The target is a phage transcriptional protein from Gammaproteobacteria.

Target sequence: MTAQPTQINLLNHHAAKRLRQLREQMALSRPKFADLLGIPPTTIKNYELGYREIGGGLFLLIANHPDLKQHIDWLLTGQAPSQIAEA

Starting antibody Fv, with heavy and light chains each numbered sequentially: VH: QVQLVQSGAEVKKPGASVKVSCKASGYTFTDELINWVRQAPGQGLEWMGWIDPDSGTTNYAQKVQGRVTMTADTSTSTAYMDLRSLRSDDTAVYYCARLGWSQDVYGLDVWGQGTTVTVSS VL: DIVMTQTPLSLSVTPGQPASISCKSSQSLLDDDGDQDLYWYLQKPGQPPQLLIYKASNRYSGVPDRFSGSGSGTDFTLKISRVEAEDVGIYYCMQNLEGQATFGQGTKVEIK

Predicted structure:
Amino acid sequence: MTAQPTQINLLNHHAAKRLRQLREQMALSRPKFADLLGIPPTTIKNYELGYREIGGGLFLLIANHPDLKQHIDWLLTGQAPSQIAEA
Amino acid sequence: QVQLVQSGAEVKKPGASVKVSCKASGYTFTDELINWVRQAPGQGLEWMGWIDPDSGTTNYAQKVQGRVTMTADTSTSTAYMDLRSLRSDDTAVYYCARLGWSQDVYGLDVWGQGTTVTVSS
Amino acid sequence: DIVMTQTPLSLSVTPGQPASISCKSSQSLLDDDGDQDLYWYLQKPGQPPQLLIYKASNRYSGVPDRFSGSGSGTDFTLKISRVEAEDVGIYYCMQNLEGQATFGQGTKVEIK
Repeated sequence: MTAQPTQINLLNHHAAKRLRQLREQMALSRPKFADLLGIPPTTIKNYELGYREIGGGLFLLIANHPDLKQHIDWLLTGQAPSQIAEA
Repeated sequence: QVQLVQSGAEVKKPGASVKVSCKASGYTFTDELINWVRQAPGQGLEWMGWIDPDSGTTNYAQKVQGRVTMTADTSTSTAYMDLRSLRSDDTAVYYCARLGWSQDVYGLDVWGQGTTVTVSS
Repeated sequence: DIVMTQTPLSLSVTPGQPASISCKSSQSLLDDDGDQDLYWYLQKPGQPPQLLIYKASNRYSGVPDRFSGSGSGTDFTLKISRVEAEDVGIYYCMQNLEGQATFGQGTKVEIK
């Protein structure tokens, strides 16, 4: 079976870049960011460098994290949330 | 034991394509990246790119972008590197190598034996 | 691209004597894990390269302890404390900071 680039692969590439941007904006090393999410640092490295597709579990962890959940829409889509639509 | 075994030598004319295979054994093929590195006669090592066999995601060196396609067949644990529009300066030994992250290494820890590709007019 | 510069390009060493190879990168190789993403390989005559040192200073499994790596940032060194006949070959440094690897030009080590 020969794997081909897909829209999912391209979307994952961009999400990996945004994941790294989020962590860097928070001024966190990969080990500290991984500790925040309860996952291994090597998992963060592999996702950010594109060595692995980001697992759905990471998105679930971020979406349910009190300090990170505001970033999930941007992480998934690259679109900033509305500045007026706060709950 | 972890092993990468490559296909045999190829002689090609300019303008042709070559497809080199790299069969992995001794580990879970989809767990590690396969990198391709070439070495022209008397020259150093040149990284060409990698493929994640699990997703098919690739990353190519800019110098070969547009001429190379890396693929993987998980049913046979075999990676492939297809180089198109060959020129005489593509004459080289082509290596596949595993990027191992066992014990957090992230180096090219297992290499194939190399495949000589000769491009001559 | 991150440019990797090795010096010297060639070394002739009396058996039992030390050897030292320098590798300089065009930018820092310190990654976001706190690791130096610098690797050393030996290519013996007629063989594929083999990994010697990973992350600047860690010996890969099976590598004799006469090989050591050091350095940080942009400046790295491979040392062989007592060169043996089986150490003949071409030594390459490699960076892999961002998943786009580049190699130094190689250092040929010969026994004189």

All structures and binding outcomes here are computational predictions, and none has been measured.

## Candidate 1

What does light D33W, in CDR-L1, do to the starting design?

Result: Predicted binding is far weaker. The aspartate lies against target R30 and forms salt bridges with R30 and K45. Bulky, neutral tryptophan cannot pair with these charges, and the complex cannot be modelled reliably.

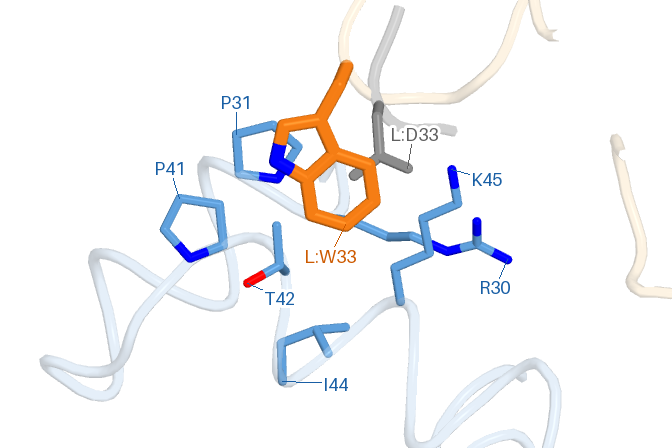
Light D33W, with the old side chain gray, the new one orange, and target residues including R30 and K45 blue. Only one of the repeated predictions is pictured each time, with dashes for its possible hydrogen bonds; the description keeps to bonds found in a majority of the models.

## Candidate 2

How does heavy Y106W, which enlarges a ring in CDR-H3, fare?

Result: It ranks lower. The tyrosine rests against target K45, N46 and Y51 and hydrogen-bonds to N46. Tryptophan may fit this surface less well, though its placement is uncertain.

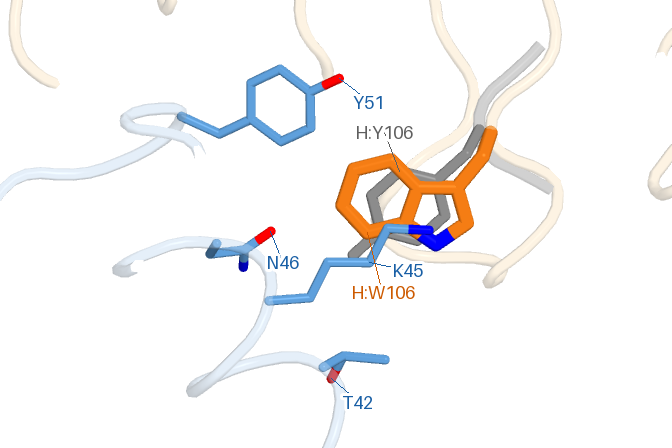
Heavy Y106W beside target K45, N46 and Y51.

## Candidate 3

What follows from a small, polar substitution, light D33S?

Result: Computed binding goes down sharply, and no dependable model emerges. Serine can hydrogen-bond, but it lacks the charge that pairs with target R30 and K45.

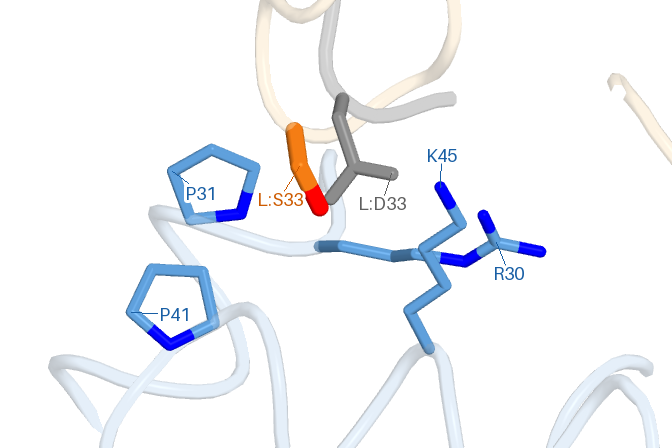
Light D33S near target R30 and K45.

## Candidate 4

Where does light D32Q, next door in CDR-L1, rank?

Result: Far lower. The aspartate forms salt bridges with target R20 and R23, lies against R23 and R30, and shares a backbone hydrogen bond with R30. Glutamine's contacts are uncertain, but losing the arginines' attraction probably outweighs any relief from nearby acidic target E24 and E48.

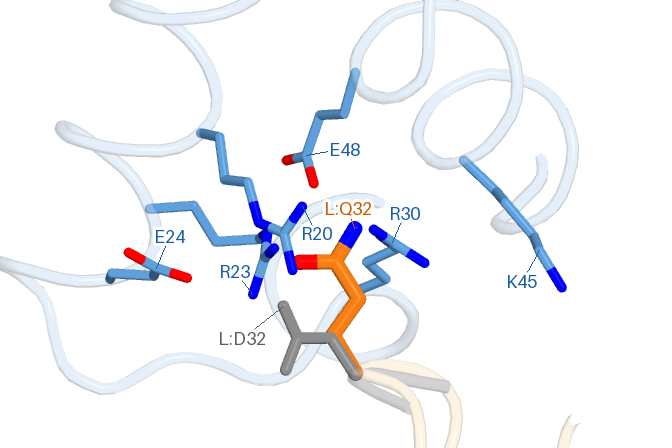
Light D32Q overlaid on the earlier pose, with target R20, R23 and R30.

## Candidate 5

How does an aromatic residue do there, in light D32Y?

Result: This is a much poorer predicted binder, with no trustworthy placement. Like glutamine, tyrosine cannot form salt bridges with target R20 and R23, which suggests that the charge matters.

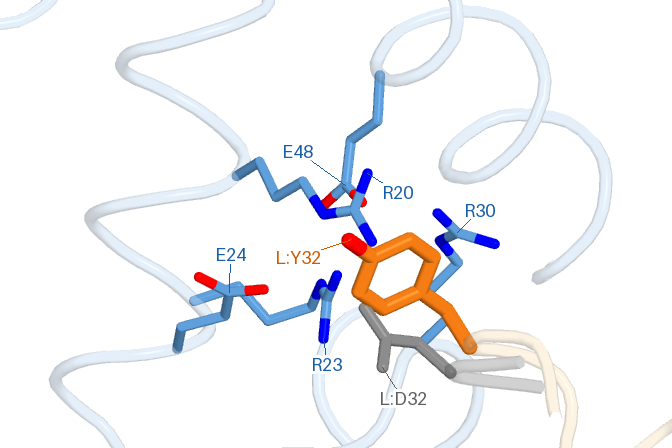
Light D32Y superimposed on the earlier pose, near target R20, R23 and R30.

## Candidate 6

What is the effect of light D33Q?

Result: Predicted affinity is far lower. The longer, neutral amide cannot be placed with confidence. As with serine, polarity alone seems unable to replace the attraction to target R30 and K45.

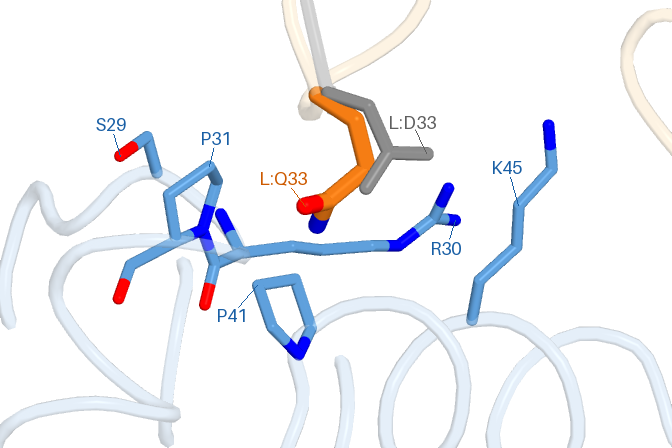
Light D33Q laid onto the earlier pose, with target R30 and K45.

## Candidate 7

Does heavy S55V, in CDR-H2, change the ranking?

Result: It ranks about the same, so the starting design remains the current lead. Serine sits against target E53, while valine only grazes A3, Q4 and E53. The serine's contact appears to contribute little.

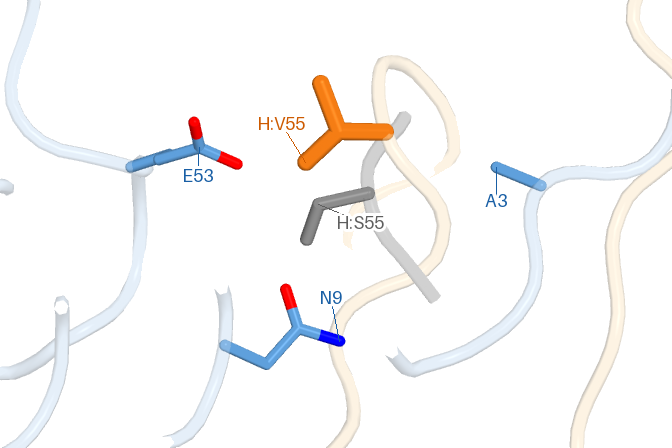
Heavy S55V with target A3, N9 and E53.

## Candidate 8

What happens when light D31G removes a CDR-L1 side chain?

Result: Computed binding goes down steeply. Glycine cannot keep the aspartate's salt bridge to target K45 and may also loosen the loop, although the model is too uncertain to show this.

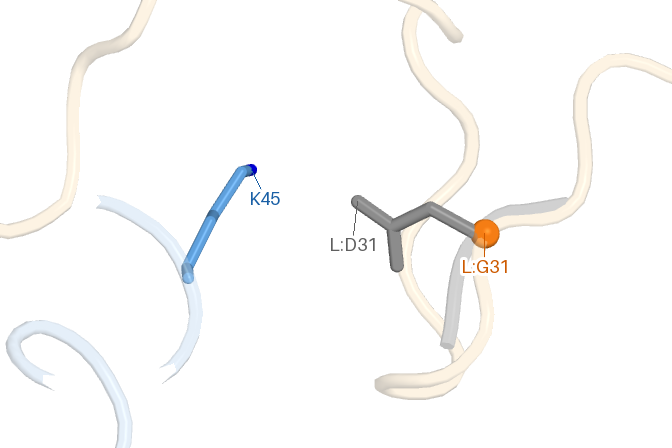
Light D31G overlaid on the earlier pose, beside target K45.

## Candidate 9

How does heavy Y106T, a smaller hydroxyl-bearing residue, compare with the current lead?

Result: Predicted binding is much weaker. Its contacts are unresolved, but threonine is probably too short to cover target K45, N46 and Y51 or to put its hydroxyl where tyrosine does.

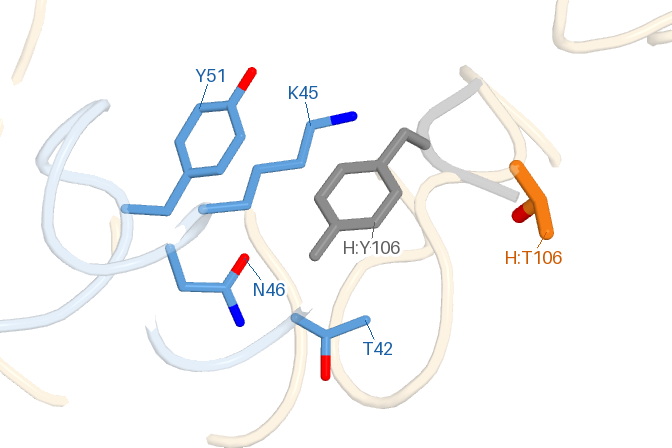
Heavy Y106T superimposed on the earlier pose, with target K45, N46 and Y51.

## Candidate 10

What does proline bring, in light D33P?

Result: A far poorer predicted binder, without a reliable bound arrangement. Proline has no charge to offer target R30 and K45, and its constrained backbone could also alter the loop.

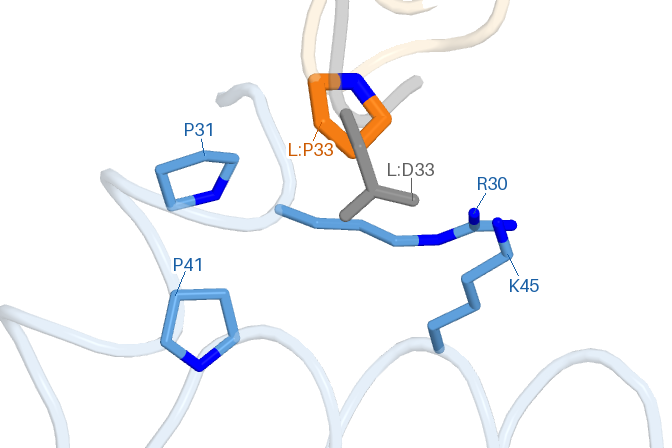
Light D33P laid onto the earlier pose, near target R30 and K45.

## Candidate 11

How does a branched hydrocarbon fare, in heavy Y106I?

Result: It ranks much lower and cannot be positioned with confidence. Isoleucine lacks both the ring and a group able to hydrogen-bond to target N46, so hydrophobicity alone seems insufficient.

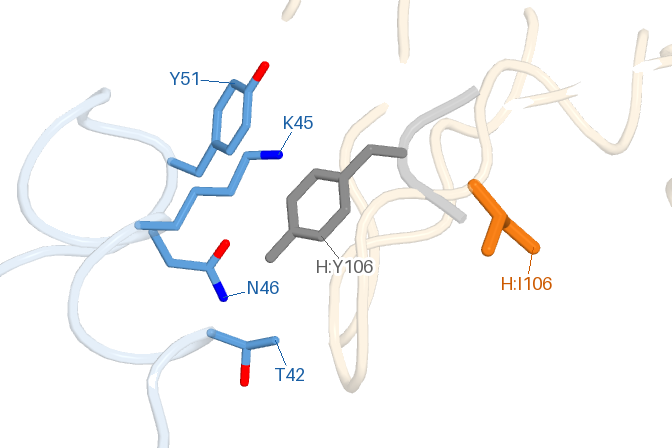
Heavy Y106I overlaid on the earlier pose, beside target K45, N46 and Y51.

## Candidate 12

What comes of lengthening a CDR-H2 acid with heavy D54E?

Result: Predicted affinity is higher, and this candidate becomes the current lead. Aspartate and glutamate each only brush target R52, so the contacts do not explain the gain. The longer side chain might place its charge more favorably.

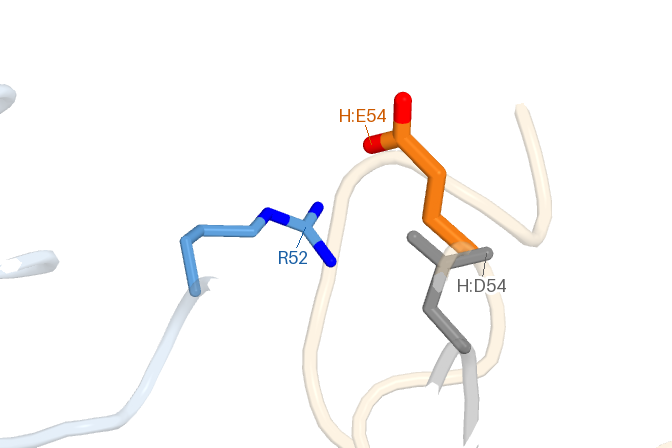
Heavy D54E next to target R52.

## Candidate 13

With heavy E54 in place, what does heavy Y106F do?

Result: Computed binding goes down a long way. In the current lead, tyrosine meets target T42, K45, N46 and Y51 and hydrogen-bonds to N46. Phenylalanine yields no dependable model, but it differs only by the hydroxyl, which points to that bond. Tryptophan's milder loss may reflect its having both a ring and a hydrogen-bond donor.

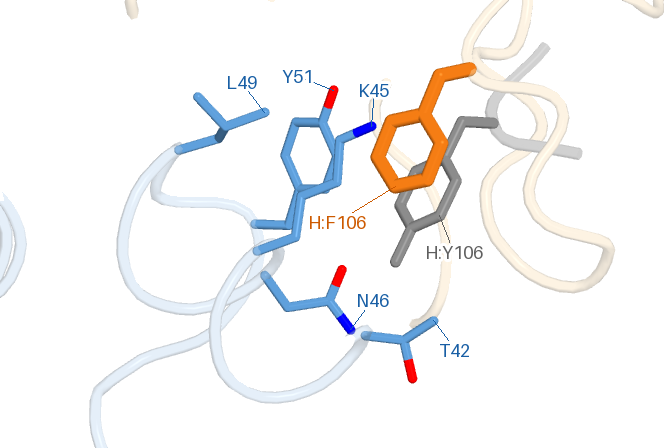
Heavy Y106F among target T42, K45, N46 and Y51.

## Candidate 14

Where does light D33G rank?

Result: Far lower than the current lead, with an uncertain binding geometry. Glycine has no side chain to lie against target R30 or to pair with R30 and K45, which likely accounts for the drop.

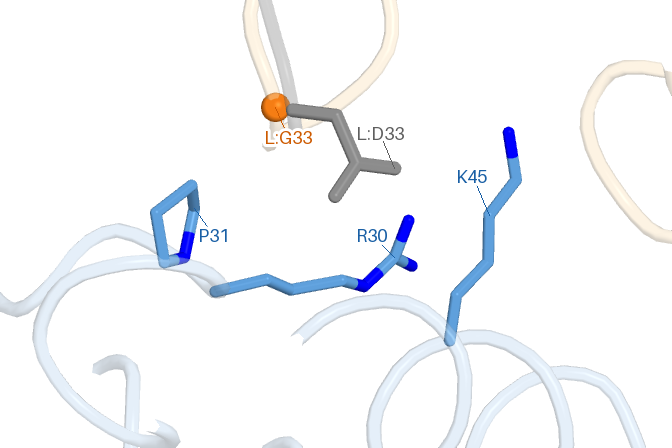
Light D33G superimposed on the earlier pose, with target R30, P31 and K45.

## Candidate 15

And what of leucine, in light D33L?

Result: Predicted binding is weaker. Leucine nestles against target R30, P41, T42 and K45 but forms no salt bridges. Neighboring light D32 also loses its salt bridge to target R20, its packing against R23 and its proximity to E24. Leucine's packing may explain why the loss is smaller than for other substitutions here.

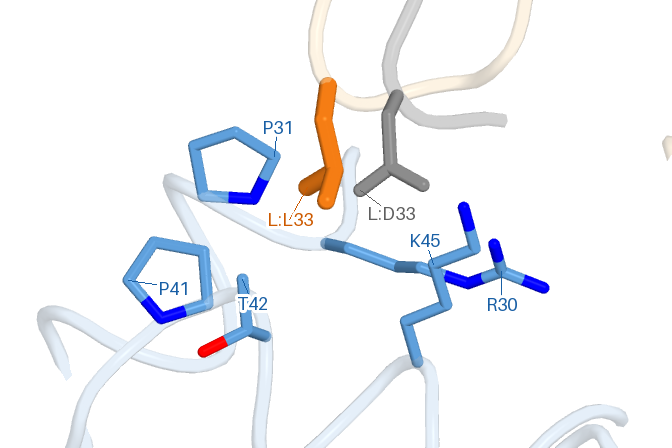
Light D33L beside target R30, P41, T42 and K45.

## Candidate 16

What happens when heavy L33V shortens a CDR-H1 side chain?

Result: It is a better predicted binder and takes over as the current lead, keeping heavy E54. Valine contacts target Y51 as leucine does, and heavy D52 now also presses against Y51. The smaller residue may let its neighbors settle around the ring.

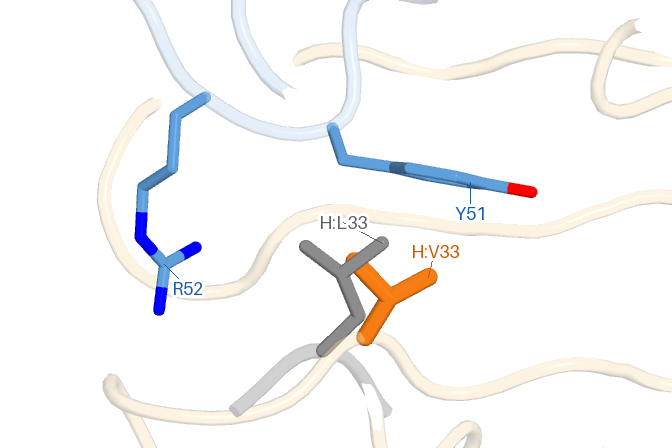
Heavy L33V with target Y51 and R52.

## Candidate 17

How does heavy W101I, which replaces a CDR-H3 ring with a branched chain, compare?

Result: Predicted binding is much stronger, and the substitution is kept. In the current lead, tryptophan lies against target N46 and R52. Isoleucine holds those contacts and also reaches Y51, as tryptophan does in the starting design. A compact hydrophobic side chain probably fits this space more easily.

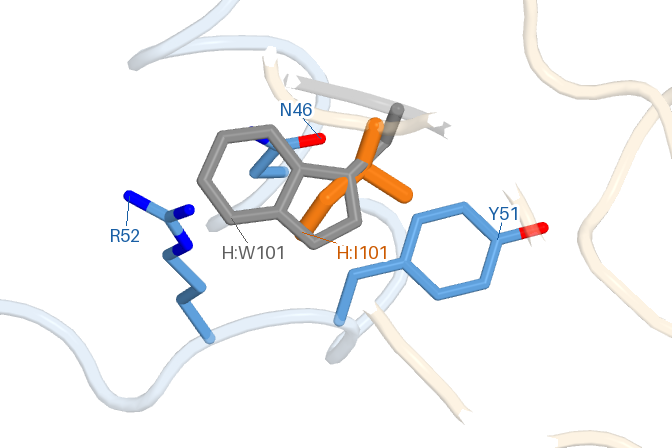
Heavy W101I near target N46, Y51 and R52.

## What the predictions favor

The best design overall carries heavy L33V, D54E and W101I. It ranks far higher than the start, and its interface is modelled with confidence.

Final sequence: VH: QVQLVQSGAEVKKPGASVKVSCKASGYTFTDEVINWVRQAPGQGLEWMGWIDPESGTTNYAQKVQGRVTMTADTSTSTAYMDLRSLRSDDTAVYYCARLGISQDVYGLDVWGQGTTVTVSS VL: DIVMTQTPLSLSVTPGQPASISCKSSQSLLDDDGDQDLYWYLQKPGQPPQLLIYKASNRYSGVPDRFSGSGSGTDFTLKISRVEAEDVGIYYCMQNLEGQATFGQGTKVEIK

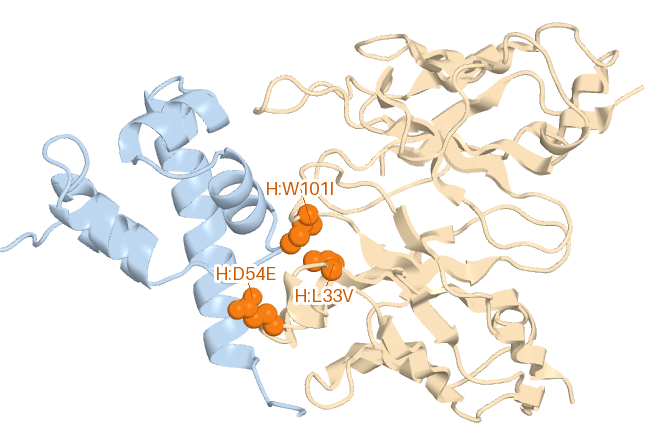
The final complex, with the target pale blue, the binder pale orange and side chains that differ from the start as orange spheres.

The predictions favor aspartates at light 31, 32 and 33, facing the basic target residues R20, R23, R30 and K45. They also favor tyrosine at heavy 106, apparently for both its ring and its hydrogen bond to target N46. Around target Y51, compact hydrophobic residues are preferred: valine at heavy 33 and especially isoleucine at heavy 101. Glutamate ranks above aspartate at heavy 54, while heavy 55 accepts serine or valine.

The substitutions to avoid are those that neutralize light D31, D32 or D33 or replace heavy Y106, even with phenylalanine, since every one tried lowers predicted binding.